# Side-chain replacements in a minibinder against a Streptomyces DUF6924 protein

The target was a DUF6924 domain-containing protein from Streptomyces, possibly a single domain of it.

Target sequence: MDAALVVRTDYGHEPIWRAIVTELTQPWGEDDERAALVHIVDDPAWSDATVEEIRAAAQAGDRTVFLVDSTAIRHSHFAMLAVDLDTTEETIPGQGTFRLEPAAVQEVHMQRFIDNVSFTDYIDQAARDPDNIVWSPY

Starting binder sequence: MRKRVIYRVRFGGEEIELTGSEFNRFVLELEDRGVAHVREELLNPSVADVELEVEGDALDEVRYIWDEIRRERRRR

Co-folded model of the target and the binder:
Amino acid sequence: MDAALVVRTDYGHEPIWRAIVTELTQPWGEDDERAALVHIVDDPAWSDATVEEIRAAAQAGDRTVFLVDSTAIRHSHFAMLAVDLDTTEETIPGQGTFRLEPAAVQEVHMQRFIDNVSFTDYIDQAARDPDNIVWSPY
Amino acid sequence: MRKRVIYRVRFGGEEIELTGSEFNRFVLELEDRGVAHVREELLNPSVADVELEVEGDALDEVRYIWDEIRRERRRR
Repeated sequence: MDAALVVRTDYGHEPIWRAIVTELTQPWGEDDERAALVHIVDDPAWSDATVEEIRAAAQAGDRTVFLVDSTAIRHSHFAMLAVDLDTTEETIPGQGTFRLEPAAVQEVHMQRFIDNVSFTDYIDQAARDPDNIVWSPY
Repeated sequence: MRKRVIYRVRFGGEEIELTGSEFNRFVLELEDRGVAHVREELLNPSVADVELEVEGDALDEVRYIWDEIRRERRRR
């Protein structure tokens, strides 16, 4: 299983960014038995990149990319943005996304990688949540 | 059982423990008011140790912001 791809798009709050990275790198799974496997893109060239720009730069292999944007920085639960990469060109900006806590990134990445949970199922799950995010199931 | 990072934050001879959401609010408010900033941090899997540098004589304002967070914690 390839590493979860995480792209930093907010570059104005370094201590909070590092806190999110700490949350992303915690062991996960039912008894914290799985090591985190993330590929973090921490390059200012991506500052304020839009979903459209992220999708246009996507390369083969990844089904979902996870953004740490300005909303995540200011969110009380560090809610990151999951972006669907299975869509073809001409996708309307903002469609095919949902918010999730950092602790949920590994599970979502795995479930998408093995085709067990659809991206739309996660969108629906977030929409039913009182805070409109996907939580870690553990 | 879900593991959560605890943020131990030091300022003015005090040490407080914050959840991630509390740490986020505290740091953003401190920066917005210009009363403190993160000077140093040591990040570990379960505990982040954070040292603040208080701007000028603003320690009482930093304590006030902490008191607000503490009160909200108790209100639930």

All structures and effects on binding are computed predictions, presumably reasonable but not measured.

## L28E + E41P

Binder L28, in the first helix, lay against target H13, I16 and R74, while E41, in the third strand, formed a salt bridge with target R18. L28E + E41P rendered the binder less potent in prediction. No reliable binding mode emerged, perhaps because a charge replaced a nonpolar contact or because proline disturbed the strand.

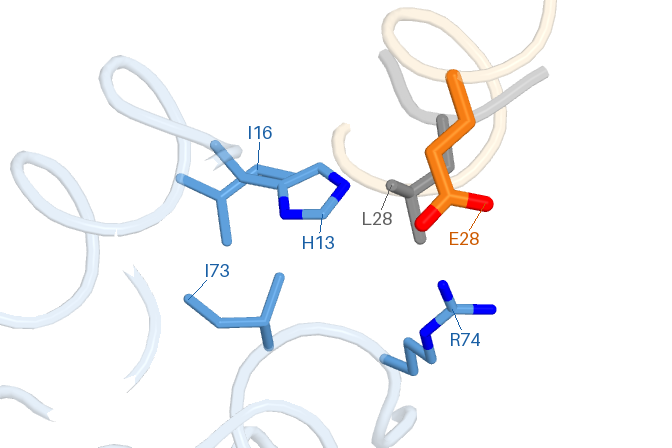
L28E near target H13, I16, I73 and R74, with the old side chain in gray, the new in orange and target residues in blue. These views use one predicted model apiece and draw its polar contacts as dashes; only those that persist from model to model count as bonds in the text.

## V5Y + S46T

The binder's loop residue V5 rested on target T22, E23 and Q26, and S46 grazed Q26. V5Y + S46T was predicted to be a worse binder. Its placement was uncertain, and tyrosine may have been a poor fit for valine's site.

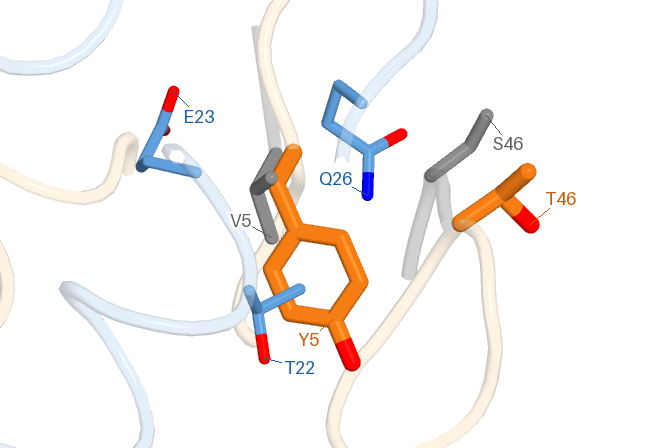
V5Y + S46T with target T22, E23 and Q26.

## L28I + E31D + R73Y

Beyond L28 and its three partners, this variant altered binder E31, which brushed target H13 and P15, and R73, which had no stable contact from the second helix. The modelled grip tightened greatly, making this the best design so far.

I28 retained target H13 and R74, D31 hydrogen-bonded to H13, and Y73 reached target S76. Binder S21 also gained a hydrogen bond to target H77, and binder D32 a salt bridge with R74. The benefit probably arose from this broader attachment, though no single replacement could be credited.

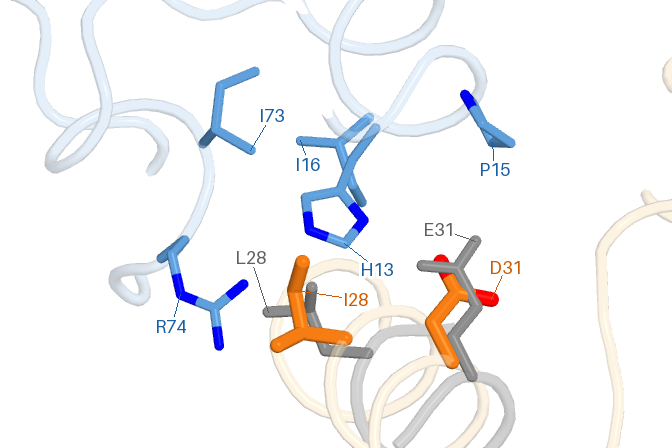
L28I + E31D with target H13, P15, I16, I73 and R74.

## V5I + S21P + N24H

Binder V5 touched target T22 and E23, and S21 met target S76 and H77. N24, in the first helix, hydrogen-bonded to the target backbone at I73 and S76 and lay against F78. Together the replacements rendered the binder far less potent by prediction, with no dependable pose. Proline's lack of a hydroxyl offered one explanation, but the three effects were inseparable.

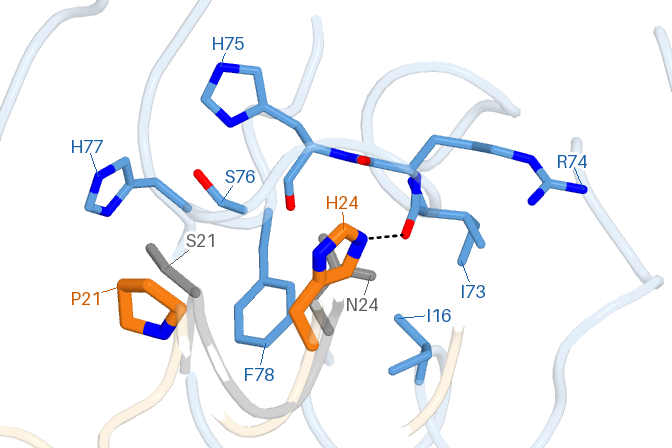
N24H + S21P with target I16 and I73 through F78.

## R4P + S21P

Binder R4 formed a salt bridge from its loop to target E101, and S21, in the first helix, hydrogen-bonded to target H77. R4P + S21P was expected to be a much worse binder. It could not be placed with confidence, plausibly because proline could supply neither interaction and also constrained the backbone.

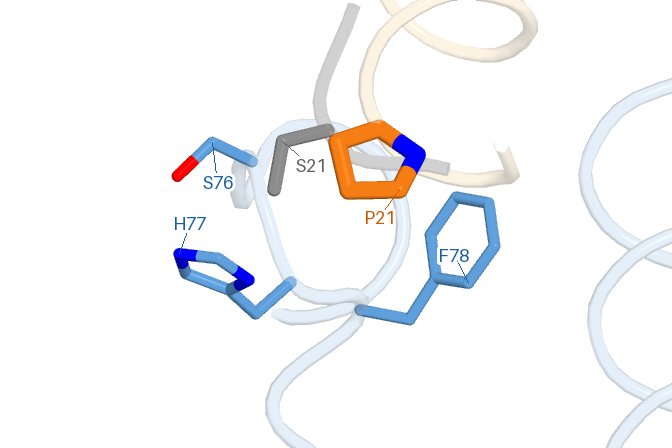
S21P beside target S76, H77 and F78.

## M1S + D31L

The binder's terminal M1 had no lasting contact, whereas D31 hydrogen-bonded to target H13. The predicted grip of M1S + D31L tightened, and it became the best design so far.

S1 only skimmed target Y138, but L31 settled against H13 and P15. Binder I28 regained target I16, and binder D32 took up a hydrogen bond to H13. Leucine probably suited the two rings by covering them with nonpolar surface while its neighbour supplied the polar bond, although M1S may have contributed.

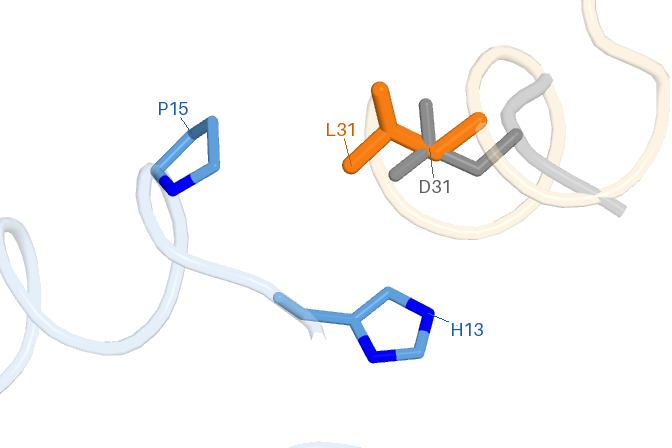
D31L beside target H13 and P15.

## V5T + I28P

Binder V5 contacted target T22, E23 and Q26, and I28 covered target H13, I16 and R74. V5T + I28P rendered the binder far less potent in the model and left its position unresolved. Proline probably distorted the first helix, and threonine introduced polarity at a packing site.

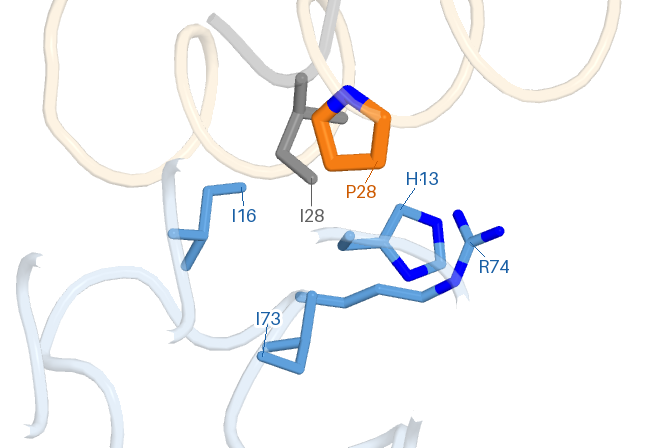
I28P with target H13, I16, I73 and R74.

## R2E + L31M

The binder's loop residue R2 leaned on target Y138, and L31 on target H13 and P15. R2E + L31M was predicted to be a much worse binder.

E2 scarcely reached Y138, and M31 only brushed target G12 and H13. Binder I28 and D32 both lost H13, while the backbone hydrogen bond to target Q26 shifted from binder P45 to S46. Flexible methionine may have supported the H13 contacts less well than leucine, and reversing the charge at position 2 may also have mattered.

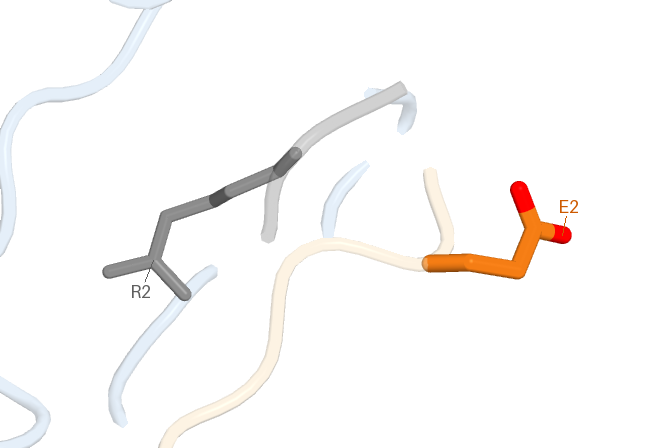
R2E, with the old binder laid onto the new pose and no target residue near enough to draw.

## V27W + L43G

Binder V27, in the first helix, touched target I16, and L43, in the third strand, lay along target R18. The computed grip loosened greatly, and no credible pose remained. Tryptophan may have crowded I16, while glycine removed the side chain that had supported R18.

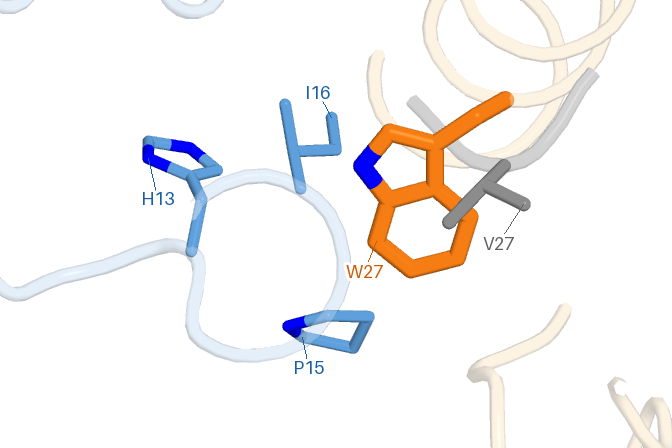
V27W with target H13, P15 and I16.

## D32P + E41D + P45E

Binder D32 bonded to target H13 and R74, E41 paired with target R18, and the loop backbone at P45 bonded to target Q26. These replacements rendered the binder far less potent by prediction, without a settled placement. Proline in the helix, a shorter acid facing R18 and a more flexible loop were all possible causes.

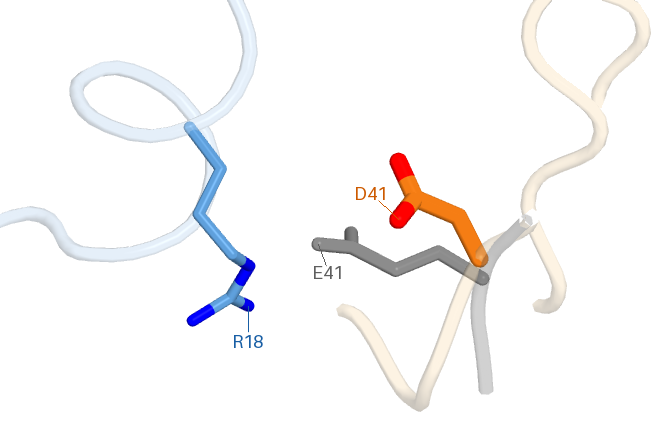
E41D and target R18, with the variant laid onto the earlier design's pose.

## R4K + Y7W + L31Q

Binder R4 paired with target E101, and L31 covered target H13 and P15. Y7, in the first strand, rested on target A19 and hydrogen-bonded to E23. The variant was expected to be a much worse binder. No trustworthy complex was obtained. Lysine preserved the charge, but tryptophan lacked tyrosine's hydroxyl and glutamine made a nonpolar contact polar, either of which could have hurt.

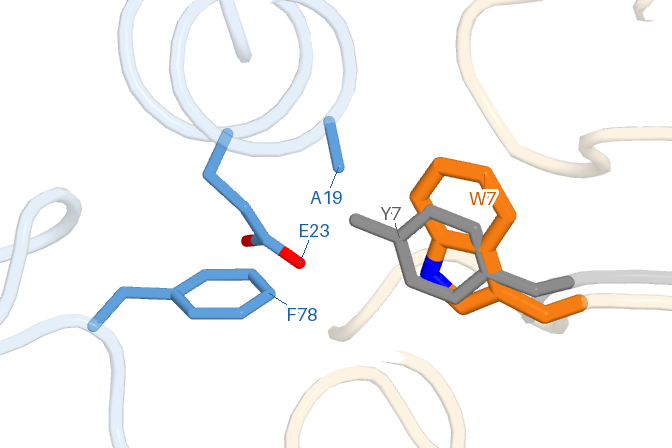
Y7W with target A19, E23 and F78.

## S21R + L31E

Binder S21 sat against target S76 and bonded to its backbone, while L31 lay on target H13 and P15. The modelled grip loosened greatly, leaving the pose uncertain. Arginine was perhaps too large for serine's place, and glutamate, the starting residue at position 31, gave up leucine's nonpolar surface.

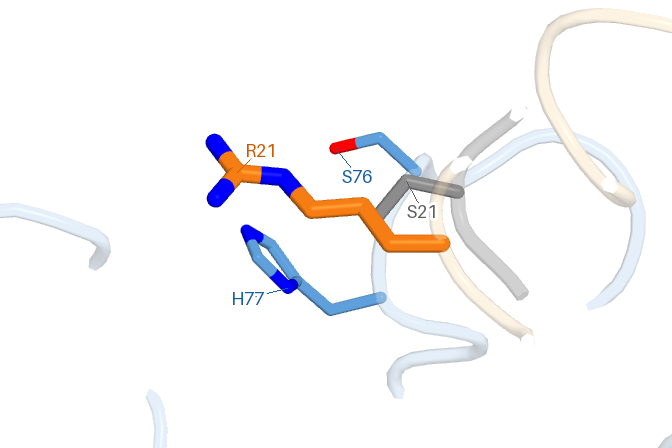
S21R beside target S76 and H77.

## V5N + L31T

Binder V5 rested on target T22, E23 and Q26, and L31 on target H13 and P15. V5N + L31T rendered the binder far less potent in prediction, and no binding mode was convincing. Both replacements put polar groups at packing sites, although polarity could not explain every loss involving position 5, since V5I had also accompanied one.

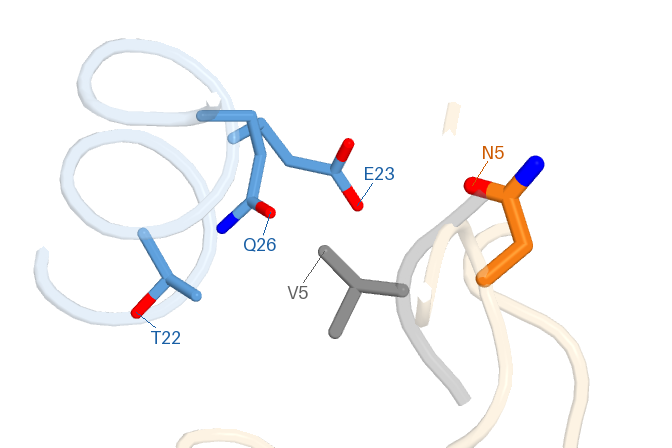
V5N with target T22, E23 and Q26, the variant laid onto the earlier design's pose.

## Y7F + N44T

Binder Y7 contacted target A19 and E23, whereas N44, in the third strand, only grazed target T22 and Q26. Y7F + N44T was predicted to be a much worse binder. Its orientation on the target was unresolved. As with Y7W, the missing hydroxyl suggested that the bond to E23 mattered, though N44T could not be excluded.

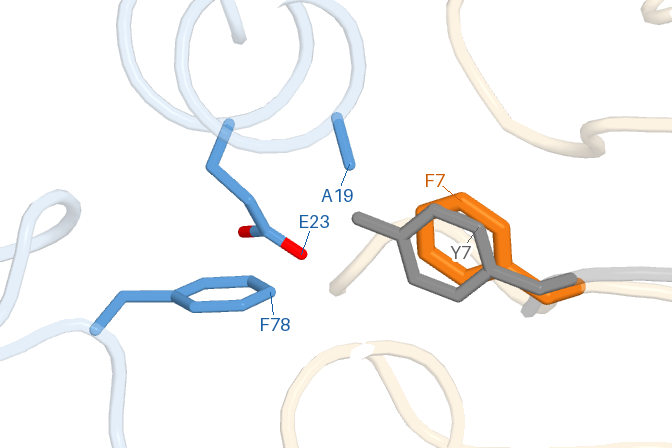
Y7F with target A19, E23 and F78.

## N24H + R25D

Binder N24 bonded to the backbone of target I73 and touched S76 and F78, while R25 had no persistent contact. The predicted grip tightened, and this variant became the best design so far.

H24 nestled against target I16, I73, H75, S76 and F78, hydrogen-bonding to the backbone of I73, H77 and F78, and D25 bonded to S76. Binder Y7 gained target F78 and Y73 gained H77, although binder S21 lost S76 and F23 lost I16. The histidine ring probably filled this site more fully while preserving polar bonding. The earlier loss with N24H may therefore have come from V5I or S21P, or histidine may have needed D25 or the intervening replacements.

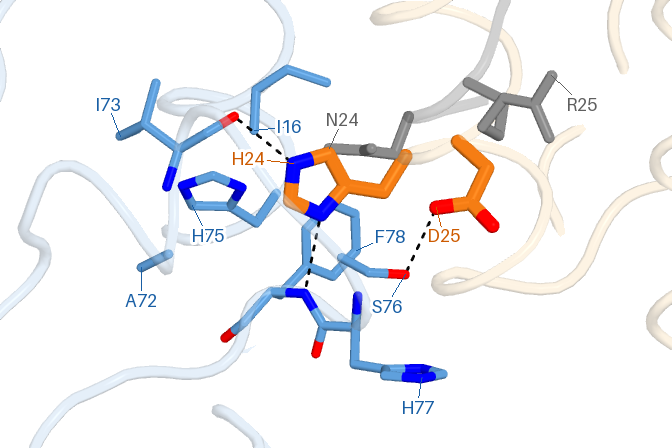
N24H + R25D with target I16, I73, H75, S76, H77 and F78.

## E41Q + A48V

Binder E41 formed its salt bridge with target R18, and A48, in the fourth strand, made no regular contact. E41Q + A48V rendered the binder neither more nor less potent by prediction and was not retained.

Q41 touched and hydrogen-bonded to target P15 and R18, and V48 reached target T22. Among other shifts, binder S21 regained the target S76 backbone, while R4 lost target E101 and Y7 lost F78. Gains apparently offset losses, suggesting that charge at position 41 was dispensable in this setting.

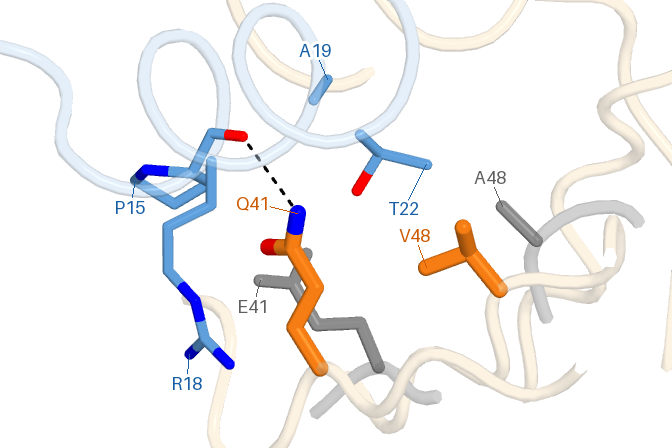
E41Q + A48V with target P15, R18, A19 and T22.

## S21M + Y73V

Binder S21 hydrogen-bonded to target H77, against which Y73 also rested. S21M + Y73V was expected to be a much worse binder. M21 touched H77 without the hydrogen bond, and V73 no longer held the target. Binder Y7 also lost target F78, and H24 lost its packing against target I73. Removing both a hydroxyl and an aromatic ring probably weakened the hold on this loop.

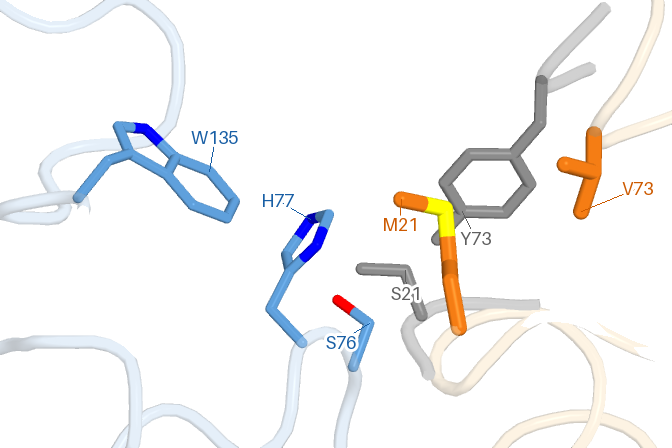
S21M + Y73V with target S76, H77 and W135.

## What the predictions favor

The best design overall carried M1S + N24H + R25D + L28I + E31L + R73Y. It was predicted to bind far better than the starting design, with a confidently modelled interface.

Final binder sequence: SRKRVIYRVRFGGEEIELTGSEFHDFVIELLDRGVAHVREELLNPSVADVELEVEGDALDEVRYIWDEIRREYRRR

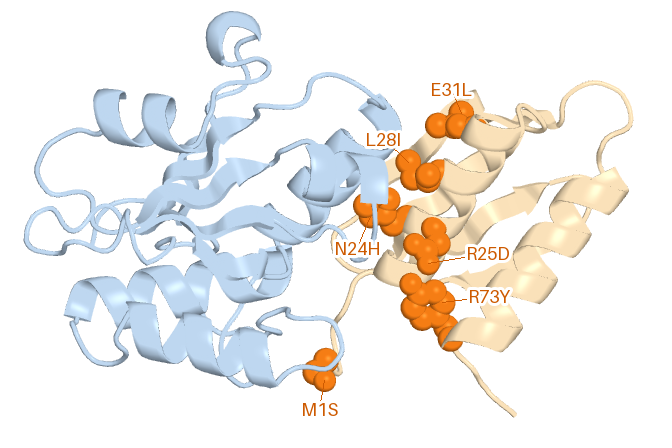
The final complex, with the target in pale blue, the binder in pale orange and side chains differing from the start as orange spheres.

Around the target's I73 to F78 segment, the predictions favored a small hydroxyl at binder position 21, histidine at 24, aspartate at 25 and tyrosine at 73. The target's H13, I16 and R74 patch suited branched nonpolar side chains, namely binder V27, I28 and L31.

Along the target helix spanning P15 to E23, the favored design kept binder V5 for compact packing, Y7 for its ring and hydroxyl, and L43 against target R18, with a glutamate or glutamine at 41. Binder R4 added a salt bridge to target E101, and the P45 backbone a hydrogen bond to target Q26.

The predictions argued against proline in the binder's first helix, larger residues at 21, polar residues or methionine in place of L31, and replacing V5 or Y7. Because every variant combined replacements, these preferences remain inferences about individual positions.